# Substitutions in a nanobody directed at a TfoX/Sxy family protein

The target was a TfoX/Sxy family protein from Acuticoccus, possibly a single domain of it.

Target sequence: MDEADLQDLFAPFGPVTVNRMFGGKGVWADGVMIALVAYGELYMKTDAANAPMFEGEAPFSFRRGEKTITTNLVKLPAACFDDADMLVRYAASSLEAARRSAAKKPPRRARRGVRKER

Starting nanobody, numbered sequentially along the chain: QVQLQESGGGLVQAGGSLRLSCAASGRTDDIVAYAWFRQTPGKEREFVAAILLNFDASLYADSVKGRLTISRGNAKNTVSLQMNVLKPDDTAVYYCAAQAMRGYKSTEYWGQGTQVTVSS

Predicted complex (target, then binder):
Amino acid sequence: MDEADLQDLFAPFGPVTVNRMFGGKGVWADGVMIALVAYGELYMKTDAANAPMFEGEAPFSFRRGEKTITTNLVKLPAACFDDADMLVRYAASSLEAARRSAAKKPPRRARRGVRKER
Amino acid sequence: QVQLQESGGGLVQAGGSLRLSCAASGRTDDIVAYAWFRQTPGKEREFVAAILLNFDASLYADSVKGRLTISRGNAKNTVSLQMNVLKPDDTAVYYCAAQAMRGYKSTEYWGQGTQVTVSS
């Protein structure tokens, strides 16, 4: 999927920014990344609150050594490509999941457990 | 402004292994991804592997899947590429890259490259 395809898809939901990322594309709304395009597939941000909506859809996973790591990115259901109301509900759920994730992060990611100095 | 320094390149026989390392310095707080690319003379720079920090997820080019592994290094702001079962076709200059995001603006930073040569 190219940038124009992604902007057309998400148009009913609202404006998105598509940025090239190493190996893929990131989809951003309201300053947070809500989706990843990798290996020709579109994966949506999930968490415990919206994961039931994605039941049965494949998560993005990768190998780390011999282990398979499963992420909280899950393939957009195929019906969303032909149903704007469904697309809006799923995109909104991923925006909320991304917002919840951002609210849990400490200020400056690299400073966990380190005291600030003046 | 981010500076990247690669190390670990060299000459190795086919079937052998190398571990590349990349250390990032400067303004690293906004980095959202690290990657390795490679380039042979006369060809465009080719994607090898990436680690997406926001998702703790790794991506690989098909040509290297299963043989090369990107990971965070033990030291802060370090990324490495473990290269196993090397083939002559893996001969290239390997570049570390970092992507930083500030609002909607993306900035890419690149190291100077380290040569990997795989002899038959």

All structures and effects were computed rather than measured, with each outcome drawn from a comparison of predicted interfaces.

## CDR2 and the target surface around Met33

The first step, F55I in the binder's CDR2, presumably made it plainly inferior to the starting design at binding the target. Phe55 had rested against target Met33, Leu36 and Leu73, whereas isoleucine reached only Met33. A shorter, branched side chain apparently could not span this nonpolar patch as the flat ring did.

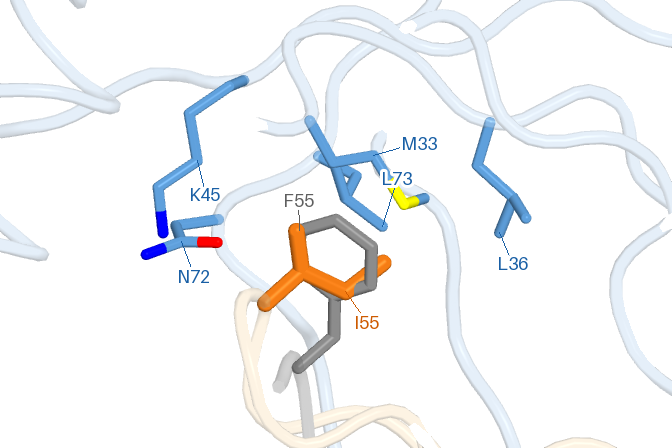
F55I beside target Met33, Leu36 and Leu73, with the old side chain in gray, the new one in orange and target residues in blue. In every panel, a dashed line is a polar contact in that particular model; some don't hold up in repeat predictions, and the text doesn't count them.

What F55R did to predicted binding was weaken it greatly. With arginine replacing the ring, the model could not place the binder reliably, so no new contacts could be read. A charge was probably ill suited to the hydrocarbon surroundings of target Leu36 and Leu73. The starting sequence remained the working design.

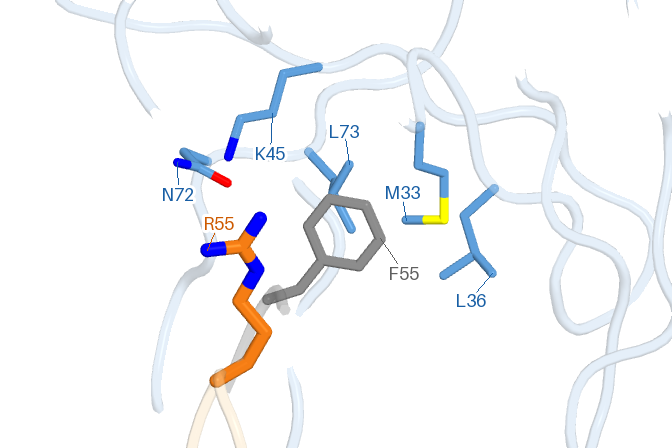
F55R with target Met33, Leu36, Lys45 and Leu73.

Modeling suggested that, upon L52V in the same loop, the binder gained affinity. Leu52 had touched target Leu36, while valine met target Met21 and Met33. Binder Phe55 and Lys65 also reached target Lys45 and Tyr39, respectively, although binder Leu59 lost target Tyr39 and Phe60. The smaller side chain may have let the loop settle differently while keeping the contact nonpolar. L52V entered the working design.

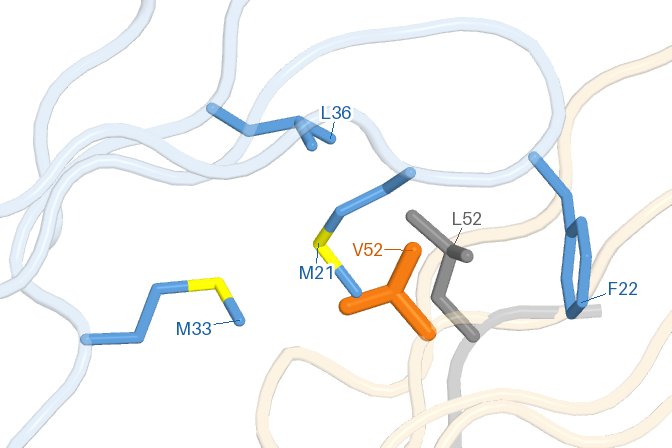
L52V with target Met21, Phe22, Met33 and Leu36.

## The faces around target Phe62 and Phe22

The next step paired S58A in CDR2 with E108D in CDR3, which presumably made the binder superior to the working design. Position 58 stayed against target Phe62 and position 108 against target Phe22, while binder Gln99 gained a hydrogen bond to target Asn19. Removing a hydroxyl or shortening an acid might each have improved the fit beside an aromatic ring, but their contributions could not be separated. Both substitutions were carried forward.

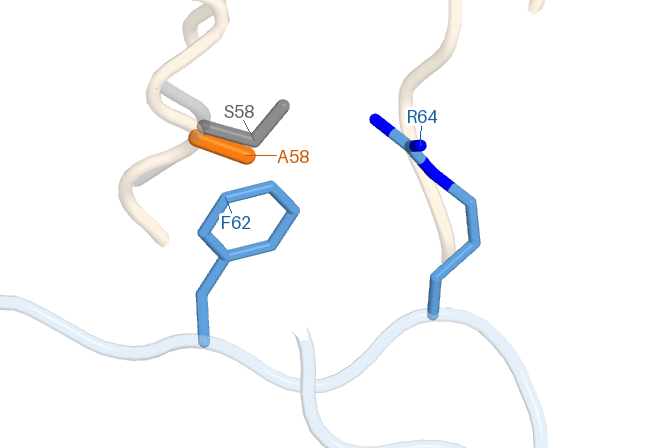
S58A with target Phe62 and Arg64.

The predicted effect of A57V was to weaken binding. Binder Ala57 had touched target Phe60, and valine added Phe62, Thr71 and Leu73. Nearby, binder Leu59 traded target Ala38 for Tyr39 and Phe60. The extra bulk may have nudged the loop from its preferred seat, so that wider contact did not mean a better fit. Alanine was kept.

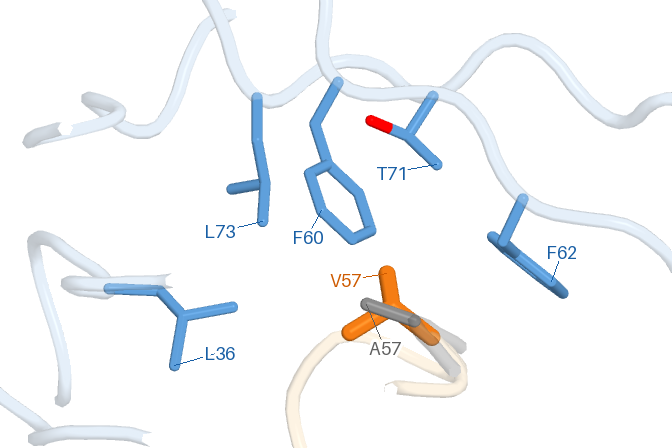
A57V with target Phe60, Phe62, Thr71 and Leu73.

Modeling suggested that, upon L59A, the binder lost a great deal of affinity. Leu59 in CDR2 had lain against target Gly23 and Ala38, whereas alanine touched only Tyr39. Such small target residues leave room for a partner's side chain, and alanine was probably too short to fill it. Leucine stayed.

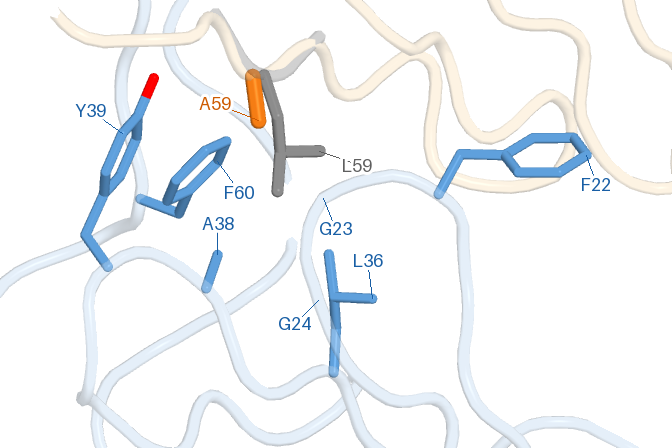
L59A with target Gly23, Ala38 and Tyr39.

In terms of binding, D56E presumably left the binder on par with the working design. Asp56 in CDR2 had formed a salt bridge with target Arg64, while the longer glutamate merely grazed target Phe62 and Thr71. That ion pair seemed to contribute little, perhaps because water competes well for surface charges. The substitution was not adopted.

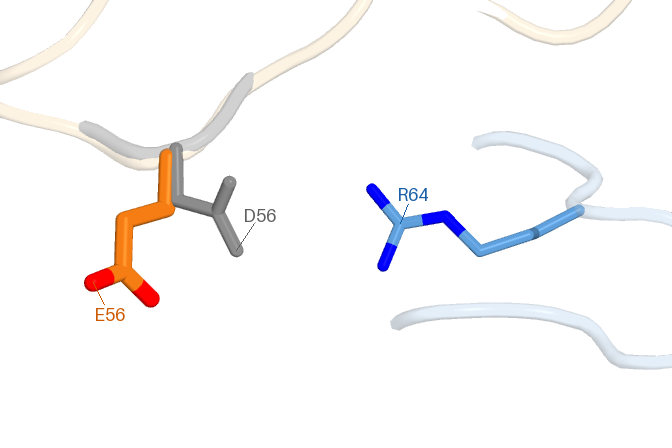
D56E with target Arg64.

What Y34F and A35S, both in CDR1, did to computed binding was weaken it. Tyr34 had only brushed target Phe22, and phenylalanine made no lasting contact. Ser35 touched Phe22 just as alanine had. A hydroxyl beside that ring could have been costly, as could losing the tyrosine hydroxyl, but the pair did not distinguish these possibilities. Neither was kept.

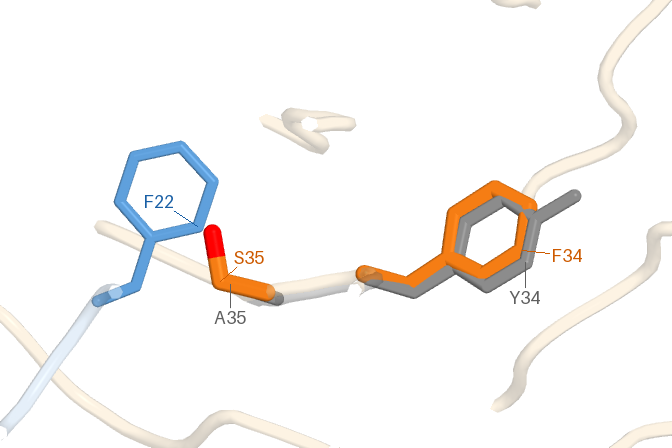
Y34F and A35S with target Phe22.

Modeling suggested that, upon A58T, the binder lost affinity. Threonine still met target Phe62, but binder framework residue Thr69 lost its contact with target Arg64. As serine had done, threonine put a hydroxyl close to the backbone, which may have suited this spot less than a simple methyl group. Ala58 remained.

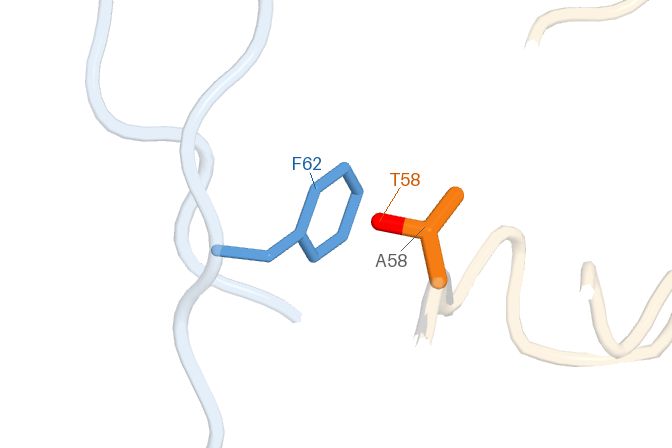
A58T with target Phe62.

## The CDR loops and their flanking contacts

Combining F55D with A98V in CDR3 presumably made the binder far inferior to the working design. Phe55 had by then been touching target Met33, Ala35, Leu36, Lys45 and Leu73, whereas Ala98 only skirted target Phe22. The variant yielded no dependable binding arrangement. Given the arginine result, a charge at position 55 was the likelier cause, although A98V was never tested alone. Both were discarded.

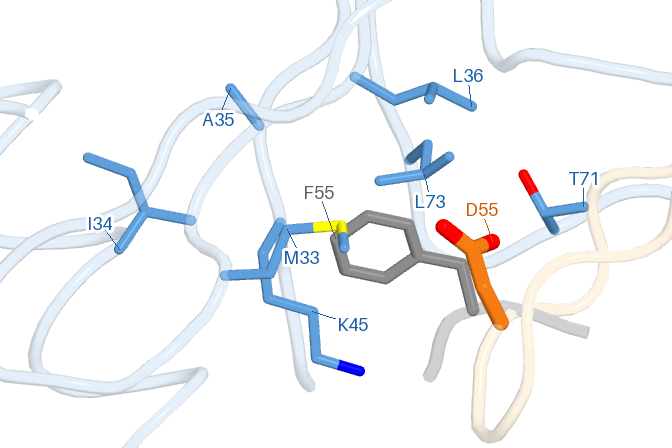
F55D, laid onto the earlier design's pose, with target Met33, Leu36, Lys45 and Leu73.

What A57Y did to predicted binding was weaken it sharply. Tyrosine kept alanine's contact with target Phe60 and added Leu36 and Phe62. However, binder Val52 lost target Met33, binder Phe55 lost target Leu36, and binder Thr69 lost target Arg64. The ring seemed to wedge in at its neighbors' expense, consistent with the milder penalty for valine. Alanine again stayed.

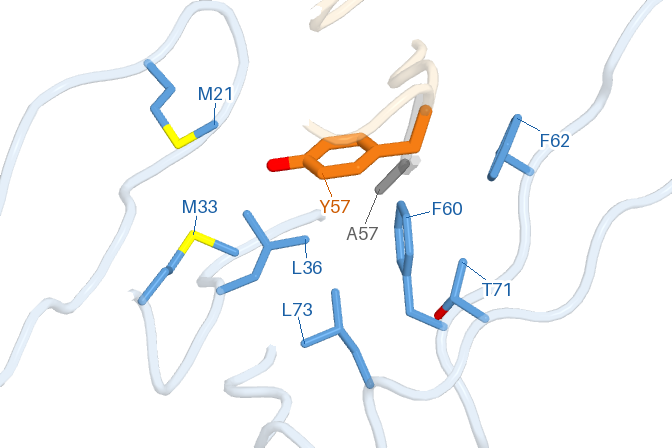
A57Y with target Met33, Leu36, Phe60 and Phe62.

Modeling suggested that, upon V32W in CDR1 and M101N in CDR3, the binder lost affinity. Tryptophan kept valine's contacts with target Met21 and Trp28 and added Met33. Asparagine, however, scarcely reached target Asn19 and Trp28, against which methionine had lain. Among other rearrangements, binder Gln99 lost its hydrogen bond to target Asn19, and binder Tyr104 left target Thr17. Crowding at position 32 or poorer nonpolar cover at 101 could have been responsible, and the pair was set aside.

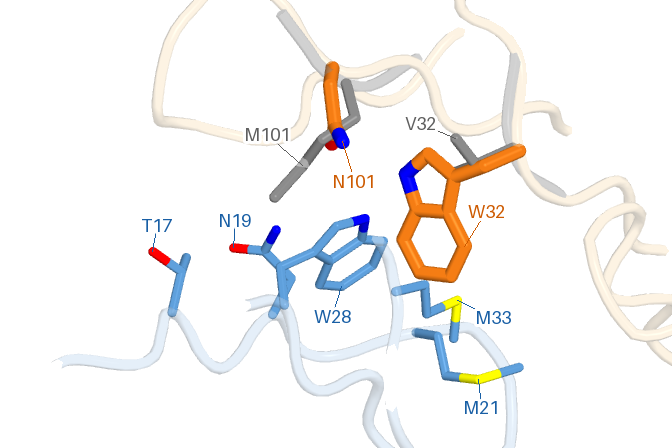
V32W and M101N with target Asn19, Met21, Trp28 and Met33.

With A58E, the binder presumably bound about as well as the working design. Glutamate preserved the contact with target Phe62 and formed a salt bridge with target Arg64, which also gained a hydrogen bond involving the backbone at binder Ile70. These gains may only have offset the cost of partly removing a charge from water. The working design kept alanine.

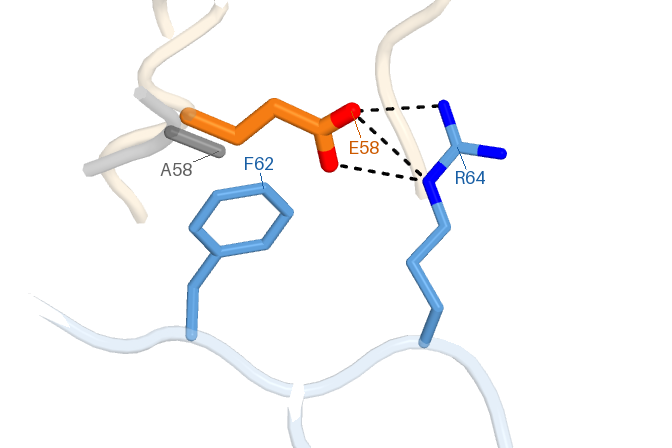
A58E with target Phe62 and Arg64.

The computed effect of R27Y was to leave binding essentially as it was. Arg27 in CDR1 had lain against target Arg111, bringing like charges together, while tyrosine found no consistent partner. Relief of repulsion may have balanced the lost contact, or this edge may simply have mattered little. The substitution was not retained.

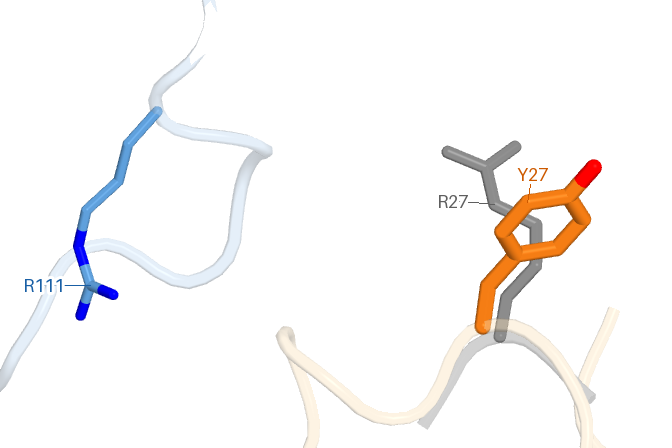
R27Y with target Arg111.

Modeling suggested that, upon F55Y, the binder lost much of its affinity. Tyrosine hydrogen-bonded to the backbone of target Met33 and still touched Lys45 and Leu73, but it gave up target Ala35 and Leu36. Binder Val52 also lost target Met33. Accommodating even one hydroxyl apparently displaced the ring, and the new bond did not compensate. Phe55 was kept.

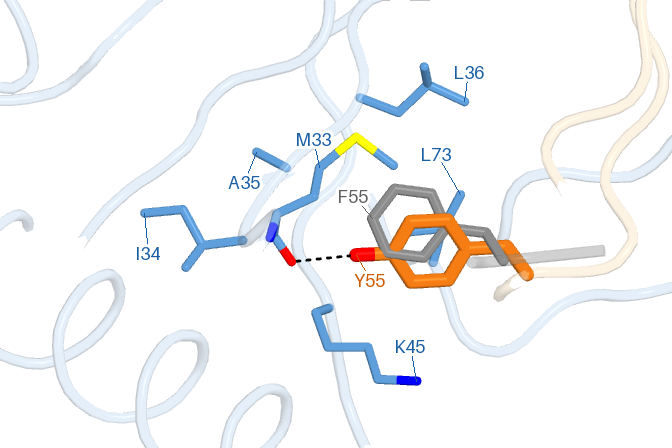
F55Y with target Met33, Ala35, Leu36, Lys45 and Leu73.

In terms of binding, S106I in CDR3 presumably made the binder superior to the working design. Serine had hardly reached target Asn19, whereas isoleucine lay against both Asn19 and Trp28. Binder Gln99 exchanged its hydrogen bonds to target Asn19 and the Arg20 backbone for one to the Phe22 backbone, and it also met Met21. Binder Trp110 gained contact with target Phe22 as binder Ala33 lost it. Added nonpolar surface against the tryptophan ring plausibly explained the gain, and S106I joined the working design.

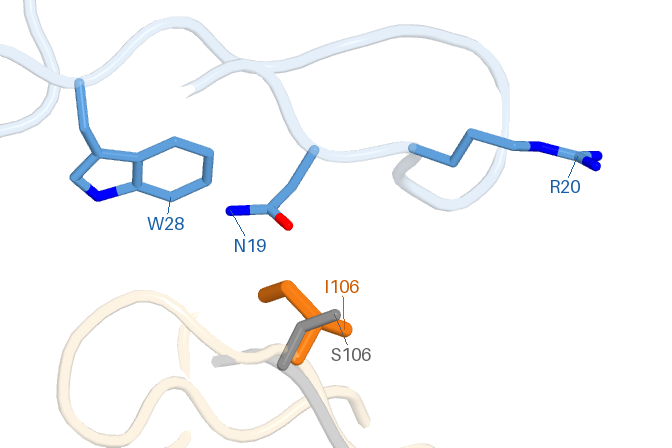
S106I with target Asn19, Arg20 and Trp28.

## CDR2 across the target's nonpolar surface

What L59F did to modeled binding was weaken it severely. Phenylalanine kept target Ala38 and added Leu36, Tyr39 and Phe60, but lost Gly23. Binder Phe55 also lost target Ala35, and binder Trp110 lost target Phe22. Taken with the alanine result, this suggested a space that fitted leucine but could not accept a rigid ring without disturbance. Leu59 remained.

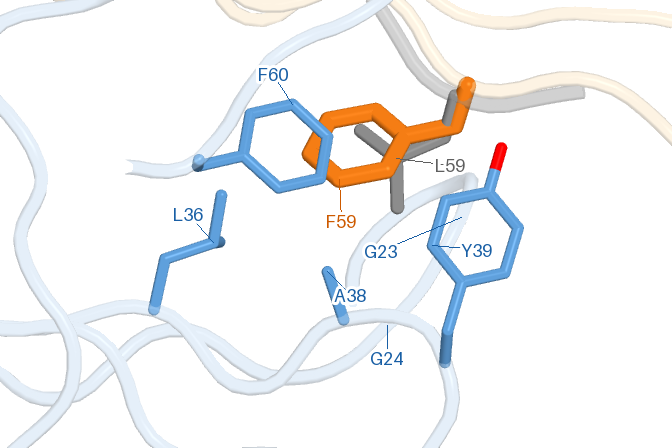
L59F with target Gly23, Leu36, Ala38, Tyr39 and Phe60.

Modeling suggested that, upon F55I together with A57Q, the binder lost affinity by a large margin. Of the ring's former target partners, isoleucine kept only Leu73. Glutamine extended from target Phe60 to Thr71 and Leu73, while binder Val52 lost target Met21 and Leu36, and binder Asp108 lost target Phe22. F55I alone had been unfavorable in the starting design, and bulk at position 57 may have compounded the loss. Neither was carried forward.

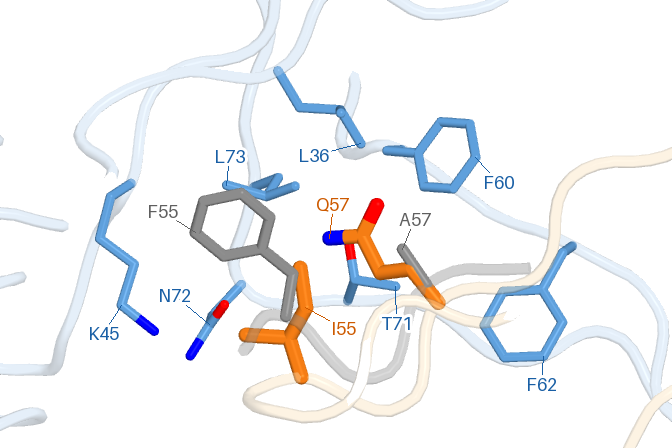
F55I and A57Q with target Leu36, Phe60, Thr71 and Leu73.

Introducing A58W with A97K in CDR3 presumably left the binder far inferior to the working design. Tryptophan touched target Thr71 as well as Phe62, and lysine stayed against target Phe22, but the binder shifted on the target. Despite new contacts elsewhere, binder Val52, Asp56 and Ala57 lost target Leu36, Arg64 and Phe60, respectively. Either the bulky ring or a charge beside Phe22 could have caused the shift. Both were rejected.

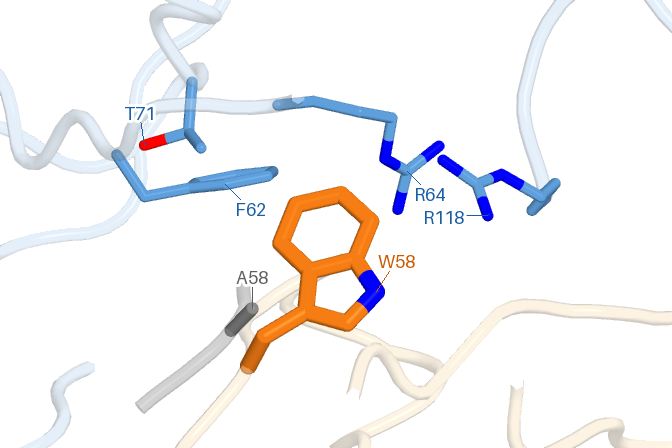
A58W with target Phe62, Arg64 and Thr71.

## The design as a whole

The best design carried L52V, S58A, S106I and E108D. It was predicted to bind far better than the starting nanobody, and its interface was modeled with confidence.

Final sequence: QVQLQESGGGLVQAGGSLRLSCAASGRTDDIVAYAWFRQTPGKEREFVAAIVLNFDAALYADSVKGRLTISRGNAKNTVSLQMNVLKPDDTAVYYCAAQAMRGYKITDYWGQGTQVTVSS

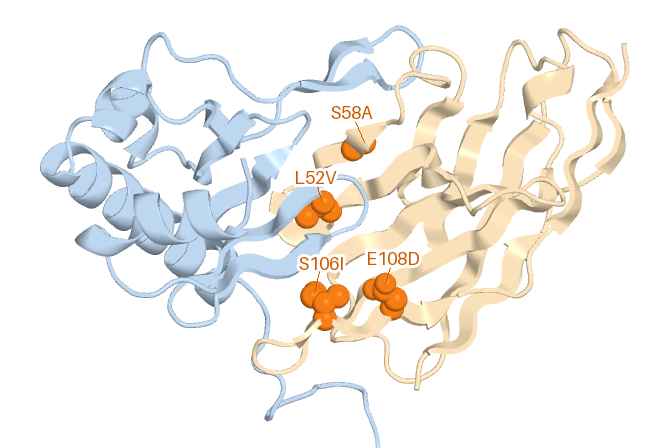
The final complex, with the target in pale blue, the binder in pale orange and the side chains that differ from the start as orange spheres.

## What the target wanted from a binder

The predictions favored a closely fitted, largely nonpolar CDR2. Binder position 55 called for phenylalanine against target Met33, Ala35, Leu36, Lys45 and Leu73, and position 59 for leucine against target Gly23 and Ala38. Compact side chains suited the positions around them: valine at 52, alanine at 57 beside target Phe60, and alanine at 58 beside target Phe62, where glutamate was also tolerated.

A second center was target Phe22, enclosed by binder Ala35, Phe37, Phe47, Ala50, Ala97, Gln99, Asp108 and Trp110. These positions were changed only in paired substitutions or not at all, so their individual preferences remained uncertain. Nearby, the predictions favored nonpolar isoleucine at binder position 106, which joined binder Met101 against target Trp28.

The models argued against a charge, a hydroxyl or a shorter branched side chain at position 55, added bulk at 57, threonine at 58, and either alanine or phenylalanine at 59. Adjusting charge pairs with target Arg64 and Arg111 made little predicted difference. Additional contacts were no guarantee of improvement, especially when they came at the expense of neighboring residues.